Researcher: The target is the pentacotripeptide-repeat region of a PRORP domain-containing protein from Brassicaceae.

Target sequence: MIGGLCKKGSLSKADMLFRKMGEDGIAPDDCTYNILIRAHLRGGELTASAELIEEMKSCGFSADASTVKMVMDMLSSGELDKSFLNMLS

Starting minibinder: MSEEEKKIKREAAQYKLKIIERSIDNEELEEFLGKLLELAEKYRPPPDILVEVLKEFLEVFDDIPDDDEKLEEKLDEIIEKLKKYKKKEKQ

Folding the sequences together gives this model.
């Protein structure tokens, strides 16, 4: 371990930034969603990651190669179960 | 806001997010990101200048061994770029 508190601080900054984009009328694109999803995956926030994946898909975007690779690596390590793979299209 | 302005602001946000992603599990990078964001809020540079600064910061971290002195050097370079904008705005 242990940058556990560091992870929370970084994810909070990411969430605030994403919220600020919406307040400013700046629409996220596929790149924005993929980075945000990867940040939450690295931070161990799997529920938030799943919600962001569904939101990304509802906007017509899909996971990029880096996000797919991260999910595959986490499946191999046991950090994710296979239901996460089914969310990726 | 023009579509070009929206695109540049989105790009700035994306680079901030890329740096945040890289700072997870790296306490030193998280600390420097905090300082960078604080300086950006203080100086409030135009989005295109902010994008340039964030790109340089990200490239430095992709290429640097774990050397605190080099990281501080790069932070100083970033401050100088922000100061250039501040001087320009005060005219």
């Amino acid at each position: 371990m242990i940058g556990g508190l560091c992870k929370k601080g970084s994810l909070s900054k990411a969430d605030m930034l994403f919220r600020k984009m919406g307040e400013d009328g700046i629409a996220p694109d596929d790149c924005t969603y993929n980075i945000l999803i990867r940040a939450h995956l690295r931070g161990g926030e799997l529920t938030a990651s799943a919600e962001l994946i569904e939101e990304m898909k509802s906007c017509g975007f899909s996971a990029d190669a880096s996000t797919v690779k991260m999910v595959m690596d986490m499946l191999s390590s046991g950090e994710l179960d296979k239901s996460f793979l089914n969310m990726l299209s | 806001m023009s579509e070009e302005e929206k695109k540049i602001k989105r790009e700035a946000a994306q680079y901030k997010l890329k740096i945040i992603e890289r700072s997870i599990d790296n306490e030193e990078l998280e600390e420097f990101l905090g300082k960078l964001l604080e300086l950006a809020e203080k100086y409030r540079p135009p989005p295109d200048i902010l994008v340039e600064v964030l790109k340089e910061f990200l490239e430095v971290f992709d290429d640097i061994p774990d050397d605190d002195e080099k990281l501080e050097e790069k932070l100083d370079e970033i401050i100088e770029k922000l100061k250039k904008y501040k001087k320009k705005e005060k005219q």

Modeller: Every structure and binding outcome here comes from computation, with nothing measured experimentally.

Researcher: In binder helix 1, Gln14 hydrogen-bonds to target Asp29 and Thr32, while Ile20 rests against target Ser10, Lys13 and Ala14. Is the p.Gln14Glu/p.Ile20His variant worse at binding than the starting design?

Modeller: Yes, it is predicted to be far worse, with no reliable bound arrangement. Glutamate may repel target Asp29, and histidine may fit poorly in isoleucine's place.

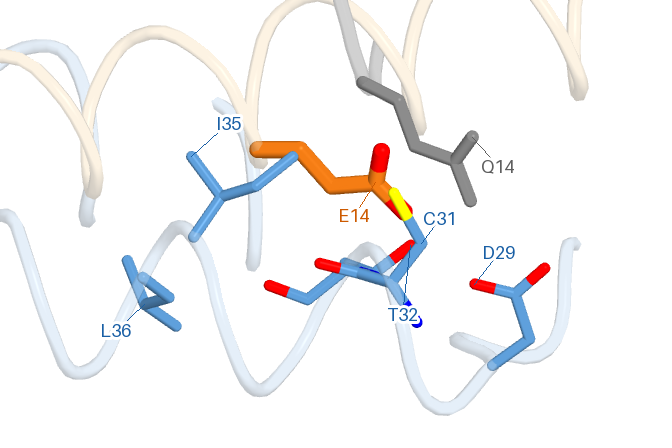
The p.Gln14Glu mutation overlaid on the earlier pose, with the old side chain gray, the new one orange and target residues, including Asp29 and Thr32, blue. These views use one predicted model apiece and draw its polar contacts as dashes; the text goes by what most predictions agree on, which may be fewer bonds.

Researcher: Binder Arg10 contacts target Ile26 and the Ala27 backbone, Lys16 meets target Leu17, and Ser23 grazes target Ser10. Does p.Arg10Ile/p.Lys16Trp/p.Ser23Leu disrupt association?

Modeller: Yes, predicted association is severely disrupted, and no convincing complex emerges. Losing arginine's hydrogen bond to the target backbone may contribute.

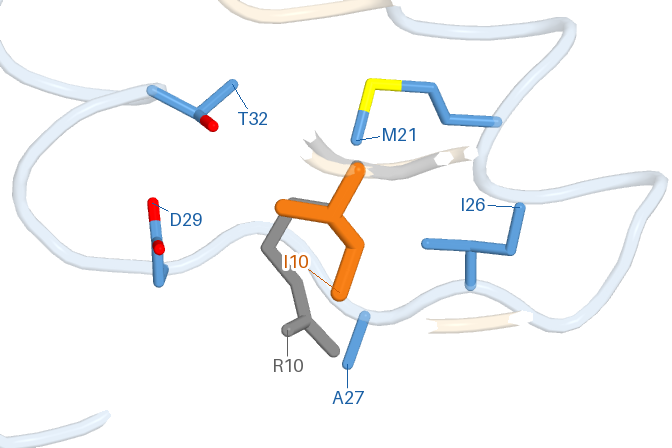
The p.Arg10Ile mutation near target Ile26 and Ala27.

Researcher: Binder Leu17 sits against target Ala14, Leu17 and Ile35, and Leu37 in helix 2 brushes target Lys13. With p.Leu17Ala/p.Leu37Glu, should we expect improvement?

Modeller: No, expect a decline, with the binder's placement uncertain. Alanine probably leaves that hydrophobic patch underfilled, though the added charge could also matter.

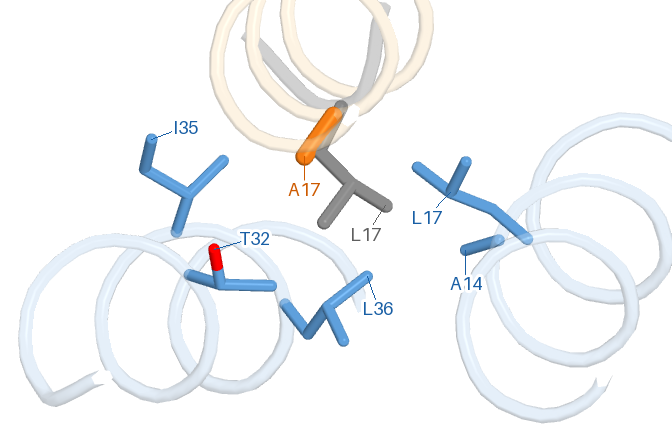
The p.Leu17Ala mutation near target Ala14, Leu17 and Ile35.

Researcher: Back at the binder's hydrogen-bonding Gln14 and nonpolar Ile20, what does p.Gln14Thr/p.Ile20Thr do to the strength of the complex?

Modeller: It greatly weakens the modelled complex, leaving no dependable contacts to read. Threonine may be too short to reach target Asp29 from position 14, and too polar to replace isoleucine beside target Ala14.

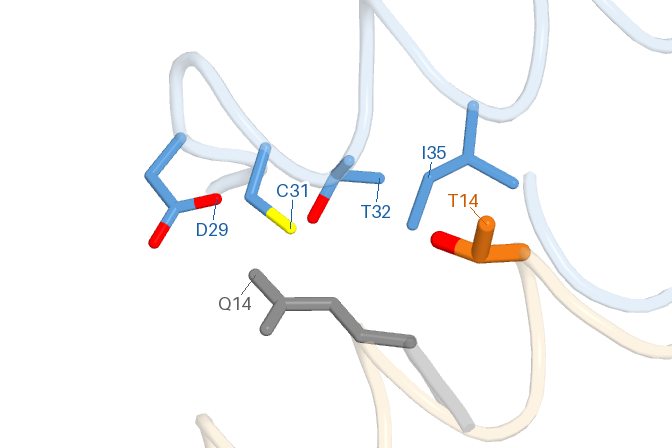
The p.Gln14Thr mutation overlaid on the earlier pose, near target Asp29 and Thr32.

Researcher: Is p.Arg10Trp/p.Ser23His, which again replaces the binder residues beside target Ile26 and Ser10, worse at binding?

Modeller: Yes, much worse in the prediction, which settles on no trustworthy pose. Both hydrophobic replacements for binder Arg10 accompany losses, suggesting its polar tip matters, but both variants also change Ser23.

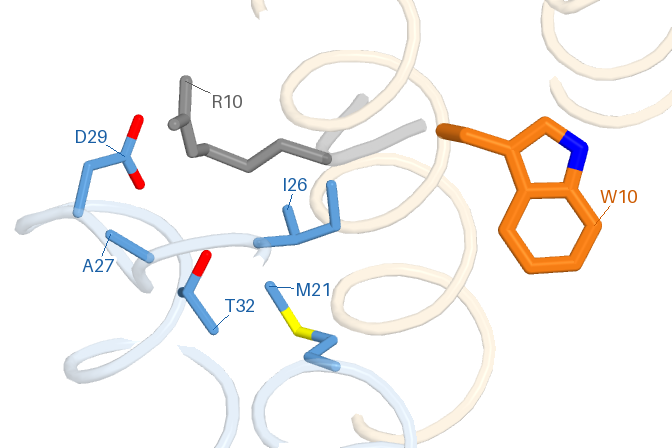
The p.Arg10Trp mutation overlaid on the earlier pose, near target Met21, Ile26 and Ala27.

Researcher: Binder Lys9 leans on target Ile26, and loop residue Asp25 forms a salt bridge with target Lys7. Does p.Lys9Ile/p.Asp25Gln disrupt association?

Modeller: Yes, computed association suffers. Binder Ile9 keeps the contact and Arg10 gains target Met21, but Gln25 only skims target Arg42. The lost salt bridge is a plausible cause.

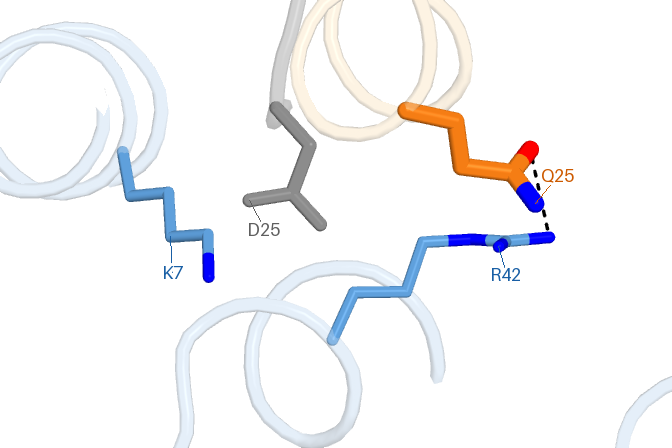
The p.Asp25Gln mutation with target Lys7 and Arg42.

Researcher: Binder Glu21 pairs with target Arg38 and Arg42, Ile20 covers target Ala14, and Lys6 lightly touches target Gly25 and Ile26. Should we expect p.Lys6Glu/p.Ile20Val/p.Glu21Ala to improve the binder?

Modeller: No, expect a steep decline and no well-defined complex. Alanine cannot form those salt bridges and valine offers less packing surface, so both may contribute.

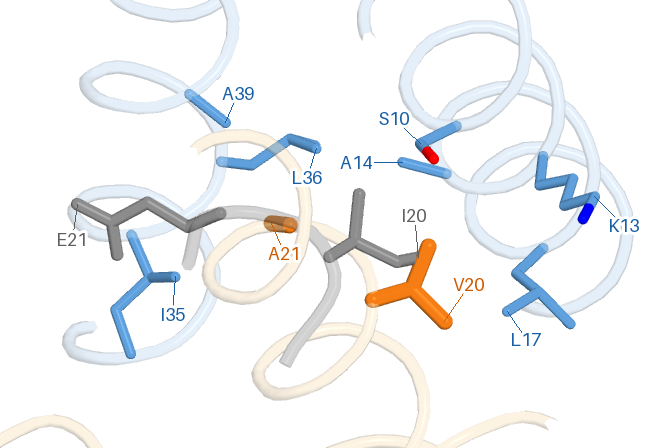
The p.Ile20Val/p.Glu21Ala mutations near target Ser10, Ala14, Ile35 and Ala39.

Researcher: Binder Leu17 occupies the hydrophobic patch, while Glu27 in helix 2 just reaches target Cys6. What does p.Leu17Ile/p.Glu27Asp do to the complex?

Modeller: It is predicted to weaken it sharply, leaving the docking unresolved. Both mutations look conservative, but isoleucine branches nearer the backbone and may be the wrong shape for this patch.

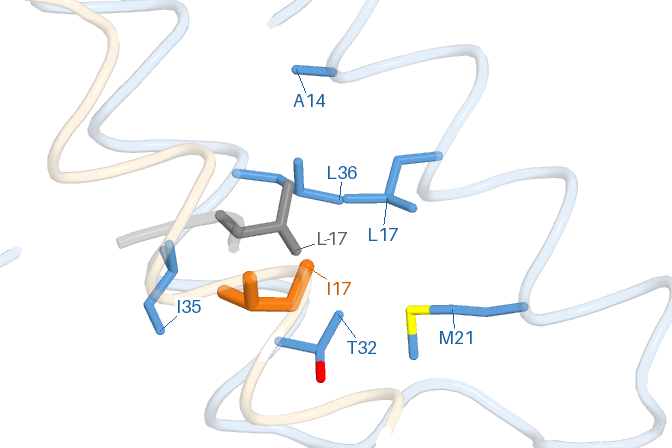
The p.Leu17Ile mutation near target Ala14, Leu17 and Ile35.

Researcher: In binder helix 1, Ala13 touches target Leu17 and Met21, and Lys16 shares that leucine. Is p.Ala13Tyr/p.Lys16Gln worse at binding?

Modeller: No, it is predicted to be better, and becomes the working design. Binder Tyr13 lies against target Leu17, Lys20 and Met21, hydrogen-bonding to Asp24 and the Lys20 backbone. Binder Gln16 retains the leucine contact. The ring probably fills space alanine leaves empty while its hydroxyl finds polar partners, although neither mutation is tested alone.

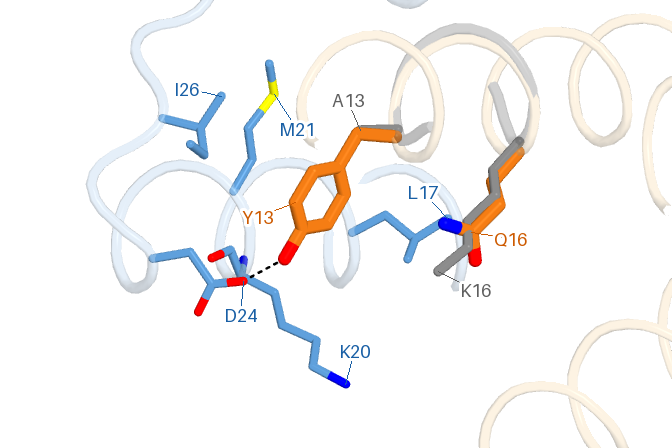
The p.Ala13Tyr/p.Lys16Gln mutations with target Leu17, Lys20, Met21 and Asp24.

Researcher: Binder Lys6 now rests on target Ile26, and Ser23 hydrogen-bonds to target Ser10. Does p.Lys6Phe/p.Ser23Lys disrupt association?

Modeller: Yes, modelled association is badly disrupted. Binder Phe6 keeps target Ile26, but Lys23 finds no lasting partner, and binder Ile24 loses target Leu11, Ala39 and Arg42. That end of helix 1 may be loosening.

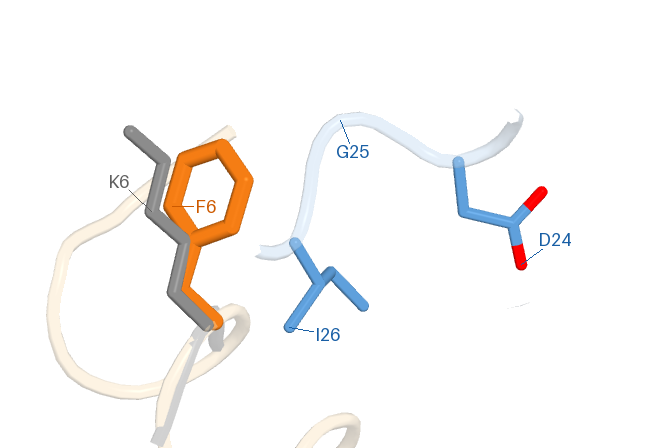
The p.Lys6Phe mutation beside target Asp24, Gly25 and Ile26.

Researcher: Binder Leu17 currently contacts target Ala14 and Leu17, and Ile24 meets target Leu11, Ala39 and Arg42. If we introduce p.Leu17Phe/p.Ile24Met, should we expect improvement?

Modeller: Yes, improvement is expected, and both mutations are carried forward. Binder Phe17 keeps leucine's partners and adds target Phe18, Thr32, Ile35 and Leu36, while Met24 touches target Lys7, Ala39 and Arg42. Fuller hydrophobic packing plausibly outweighs losses such as binder Gln14's hydrogen bond to target Thr32, though the credit belongs to the pair.

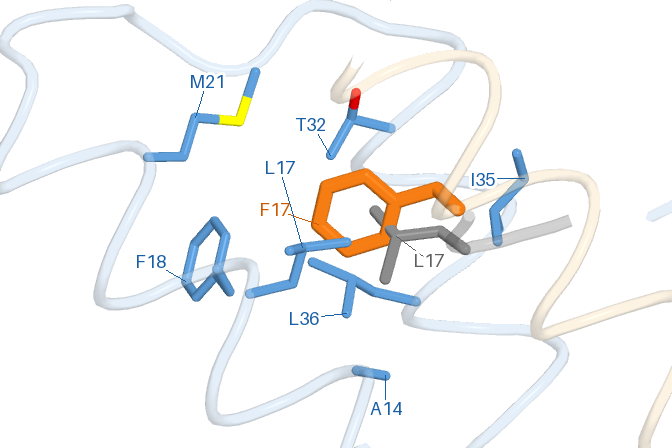
The p.Leu17Phe mutation among target Ala14, Phe18, Ile35 and Leu36.

Researcher: Binder Tyr13 hydrogen-bonds to target Asp24 and the Lys20 backbone, and Asp25 now pairs with target Arg42. What does p.Tyr13Trp/p.Asp25Ser do to the strength of the complex?

Modeller: Its predicted strength falls a long way. Binder Trp13 preserves the packing and the bond to target Asp24 but loses the backbone bond, and Ser25 gives up the salt bridge. Either polar loss could be responsible.

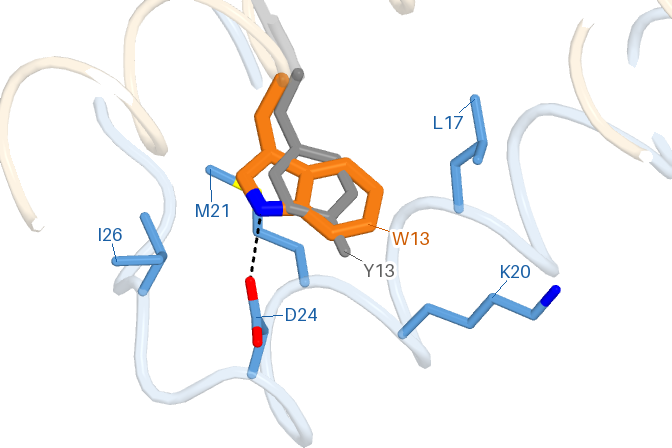
The p.Tyr13Trp mutation with target Lys20, Met21 and Asp24.

Researcher: Binder Glu21 engages target Ile35, Arg38 and Arg42, Gly34 grazes target Lys13, and Leu50 in helix 3 has no consistent target partner. Is p.Glu21Asp/p.Gly34Ser/p.Leu50Asp worse at binding?

Modeller: Yes, far worse by prediction. Binder Asp21 pairs with both arginines and Asp50 with target Lys20, but the binder shifts and its Met24 loses target Lys7, Ala39 and Arg42. The new salt bridges apparently cannot repay the lost packing.

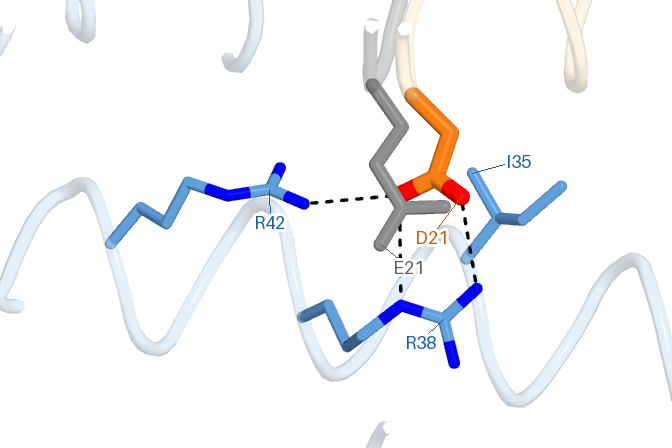
The p.Glu21Asp mutation with target Ile35, Arg38 and Arg42.

Researcher: Binder Gln16 lies on target Leu17, while Glu30 in helix 2 touches target Cys6 and forms a salt bridge with Lys13. Does p.Gln16Ile/p.Glu30Gln disrupt association?

Modeller: Yes, association is predicted to weaken. Binder Gln30 trades the salt bridge for hydrogen bonds to target Ser10 and the Cys6 backbone. Binder Ile16 hardly reaches the leucine, and Tyr13 loses target Lys20. The missing charge and reduced packing may both count.

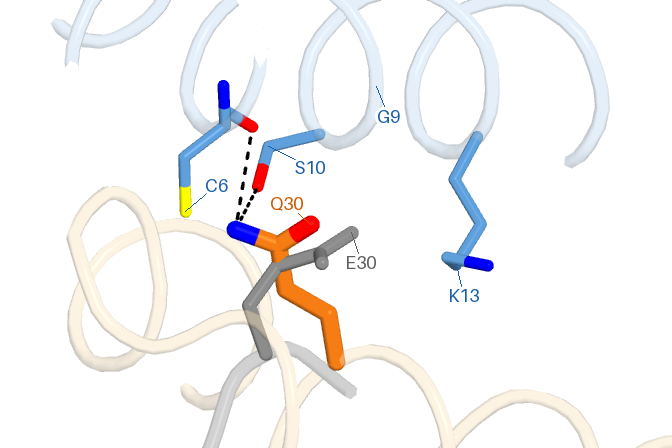
The p.Glu30Gln mutation with target Cys6, Ser10 and Lys13.

Researcher: Binder Lys6 skirts target Asp24, Gly25 and Ile26, and Gln16 touches target Leu17. Should we expect p.Lys6Ile/p.Gln16Arg to help?

Modeller: No, expect a large decline. Binder Ile6 settles against target Ile26 and Arg16 keeps the leucine, so the contacts do not explain it.

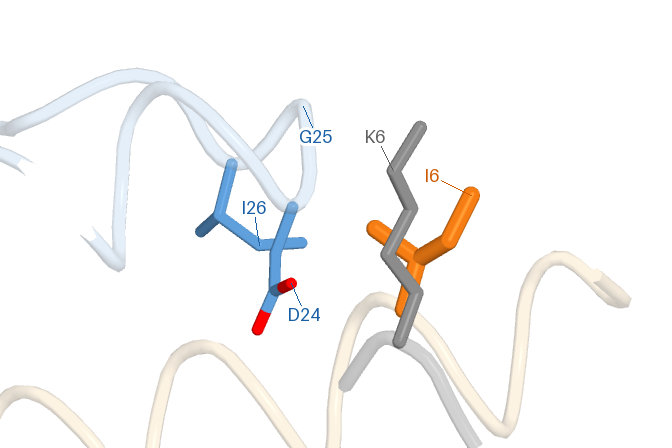
The p.Lys6Ile mutation beside target Asp24, Gly25 and Ile26.

Researcher: Binder Met24 contacts target Lys7, Ala39 and Arg42, Leu37 brushes target Lys13, and Glu77 in helix 4 is outside the interface. What does p.Met24Glu/p.Leu37Met/p.Glu77Lys do to the complex?

Modeller: It strengthens the modelled complex, and all three mutations join the working design. Binder Glu24 touches target Ser10 and, along with Glu21, takes over from Asp25 in pairing with target Arg42. Binder Met37 reaches target Lys13 and Leu17, while Lys77 stays unengaged. Charge matching and extra helix 2 packing may both help.

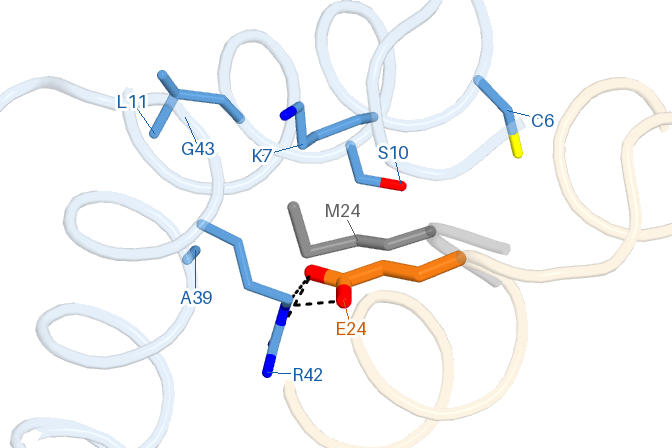
The p.Met24Glu mutation near target Lys7, Ser10 and Arg42.

Researcher: Binder Lys6 now meets target Ile26, while Ala40 in helix 2 makes no regular contact. Is p.Lys6Ile/p.Ala40Leu worse at binding than the working design?

Modeller: Yes, it is computed to be worse. Binder Ile6 keeps its partner and Leu40 finds none, while Met1 loses target Asp24 and Ile20 loses target Ala14. Added bulk at position 40 might disturb the binder's own helix packing.

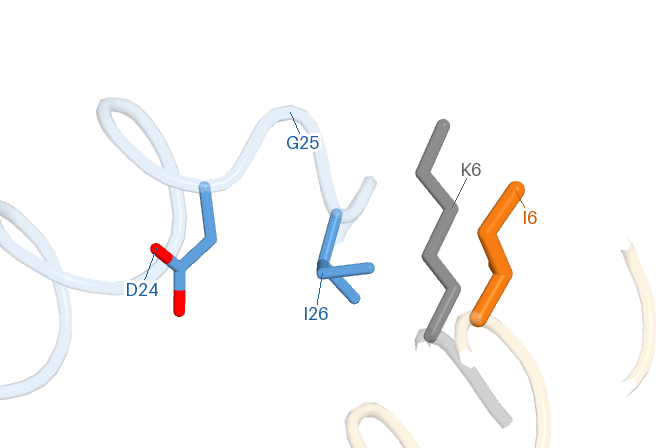
The p.Lys6Ile mutation near target Gly25 and Ile26.

Researcher: Neither binder Arg44, in a loop, nor Leu50 holds on to the target. Does p.Arg44Gly/p.Leu50Asp disrupt association?

Modeller: Yes, predicted association is heavily disrupted. Neither replacement engages the target, while binder Met1 and Leu33 lose their contacts. A flexible glycine and a charge in place of a helical leucine may unsettle the fold.

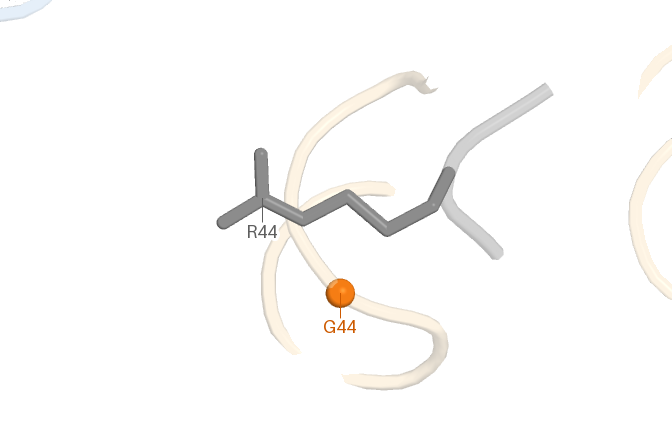
The p.Arg44Gly mutation, with the old binder overlaid on the new pose and no target residue close enough to draw.

Researcher: Binder Lys6 touches target Ile26, Gly34 lies just beside target Lys13, and loop residue Lys88 has no stable target partner. Should we expect improvement from p.Lys6Ile/p.Gly34Ser/p.Lys88Glu?

Modeller: No, expect no meaningful change, so the working design stays. Binder Ser34 hydrogen-bonds to target Lys13, Ile6 eases away from target Ile26 as Lys9 meets it, and Glu88 remains uninvolved. Small gains and losses may cancel.

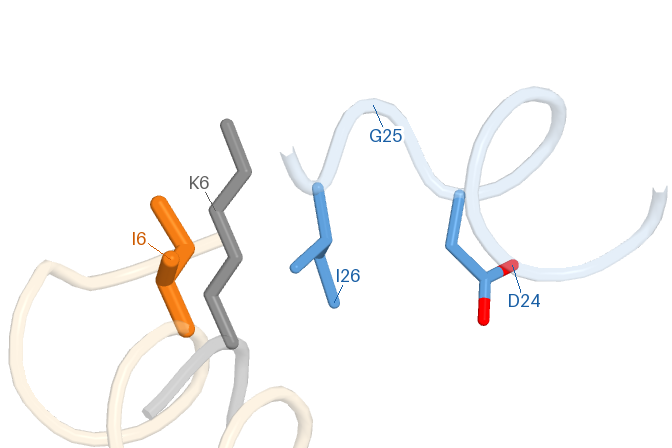
The p.Lys6Ile mutation with target Asp24 and Ile26.

Researcher: Which design comes out best overall?

Modeller: The one carrying p.Ala13Tyr/p.Lys16Gln/p.Leu17Phe/p.Ile24Glu/p.Leu37Met/p.Glu77Lys, which is predicted to bind far better than the start, with a confidently modelled interface.

Final sequence: MSEEEKKIKREAYQYQFKIIERSEDNEELEEFLGKLMELAEKYRPPPDILVEVLKEFLEVFDDIPDDDEKLEEKLDKIIEKLKKYKKKEKQ

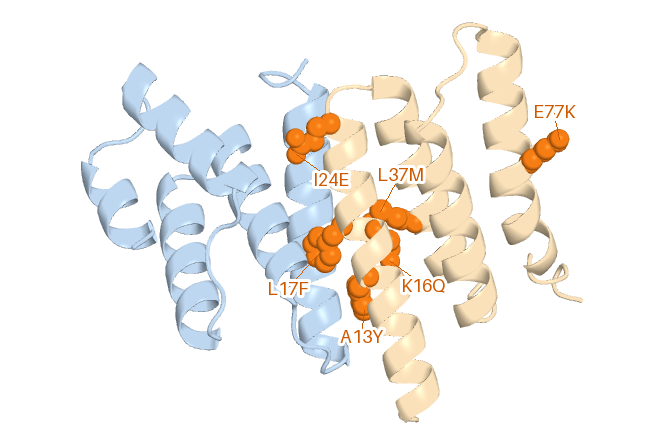
The whole final complex, with the target pale blue, the binder pale orange and side chains that differ from the start as orange spheres.

Researcher: What does this target want from a binder?

Modeller: The predictions favor an aromatic center on binder helix 1. Phe17 fills the hydrophobic patch around target Phe18, Ile35 and Leu36, while Tyr13 combines packing with hydrogen bonds to target Asp24 and the Lys20 backbone. Around these, they favor binder Ile20 over target Ala14, Gln14 bonding to target Asp29, Gln16 on target Leu17 and Arg10 beside target Ile26.

They also favor acids facing the target's basic residues: binder Glu21 at target Arg38 and Arg42, Glu24 at target Arg42, and Glu30 at target Lys13. Binder Leu33 and Met37 add nonpolar support from helix 2.

Because the mutations come in groups, each single-position preference is an inference. With that limit, the predictions argue against small or beta-branched residues at binder position 17, smaller or polar ones at 20, removing the charge at 21 or 30, and aspartate at 50, where leucine may support the fold. They favor new salt bridges when the surrounding packing survives.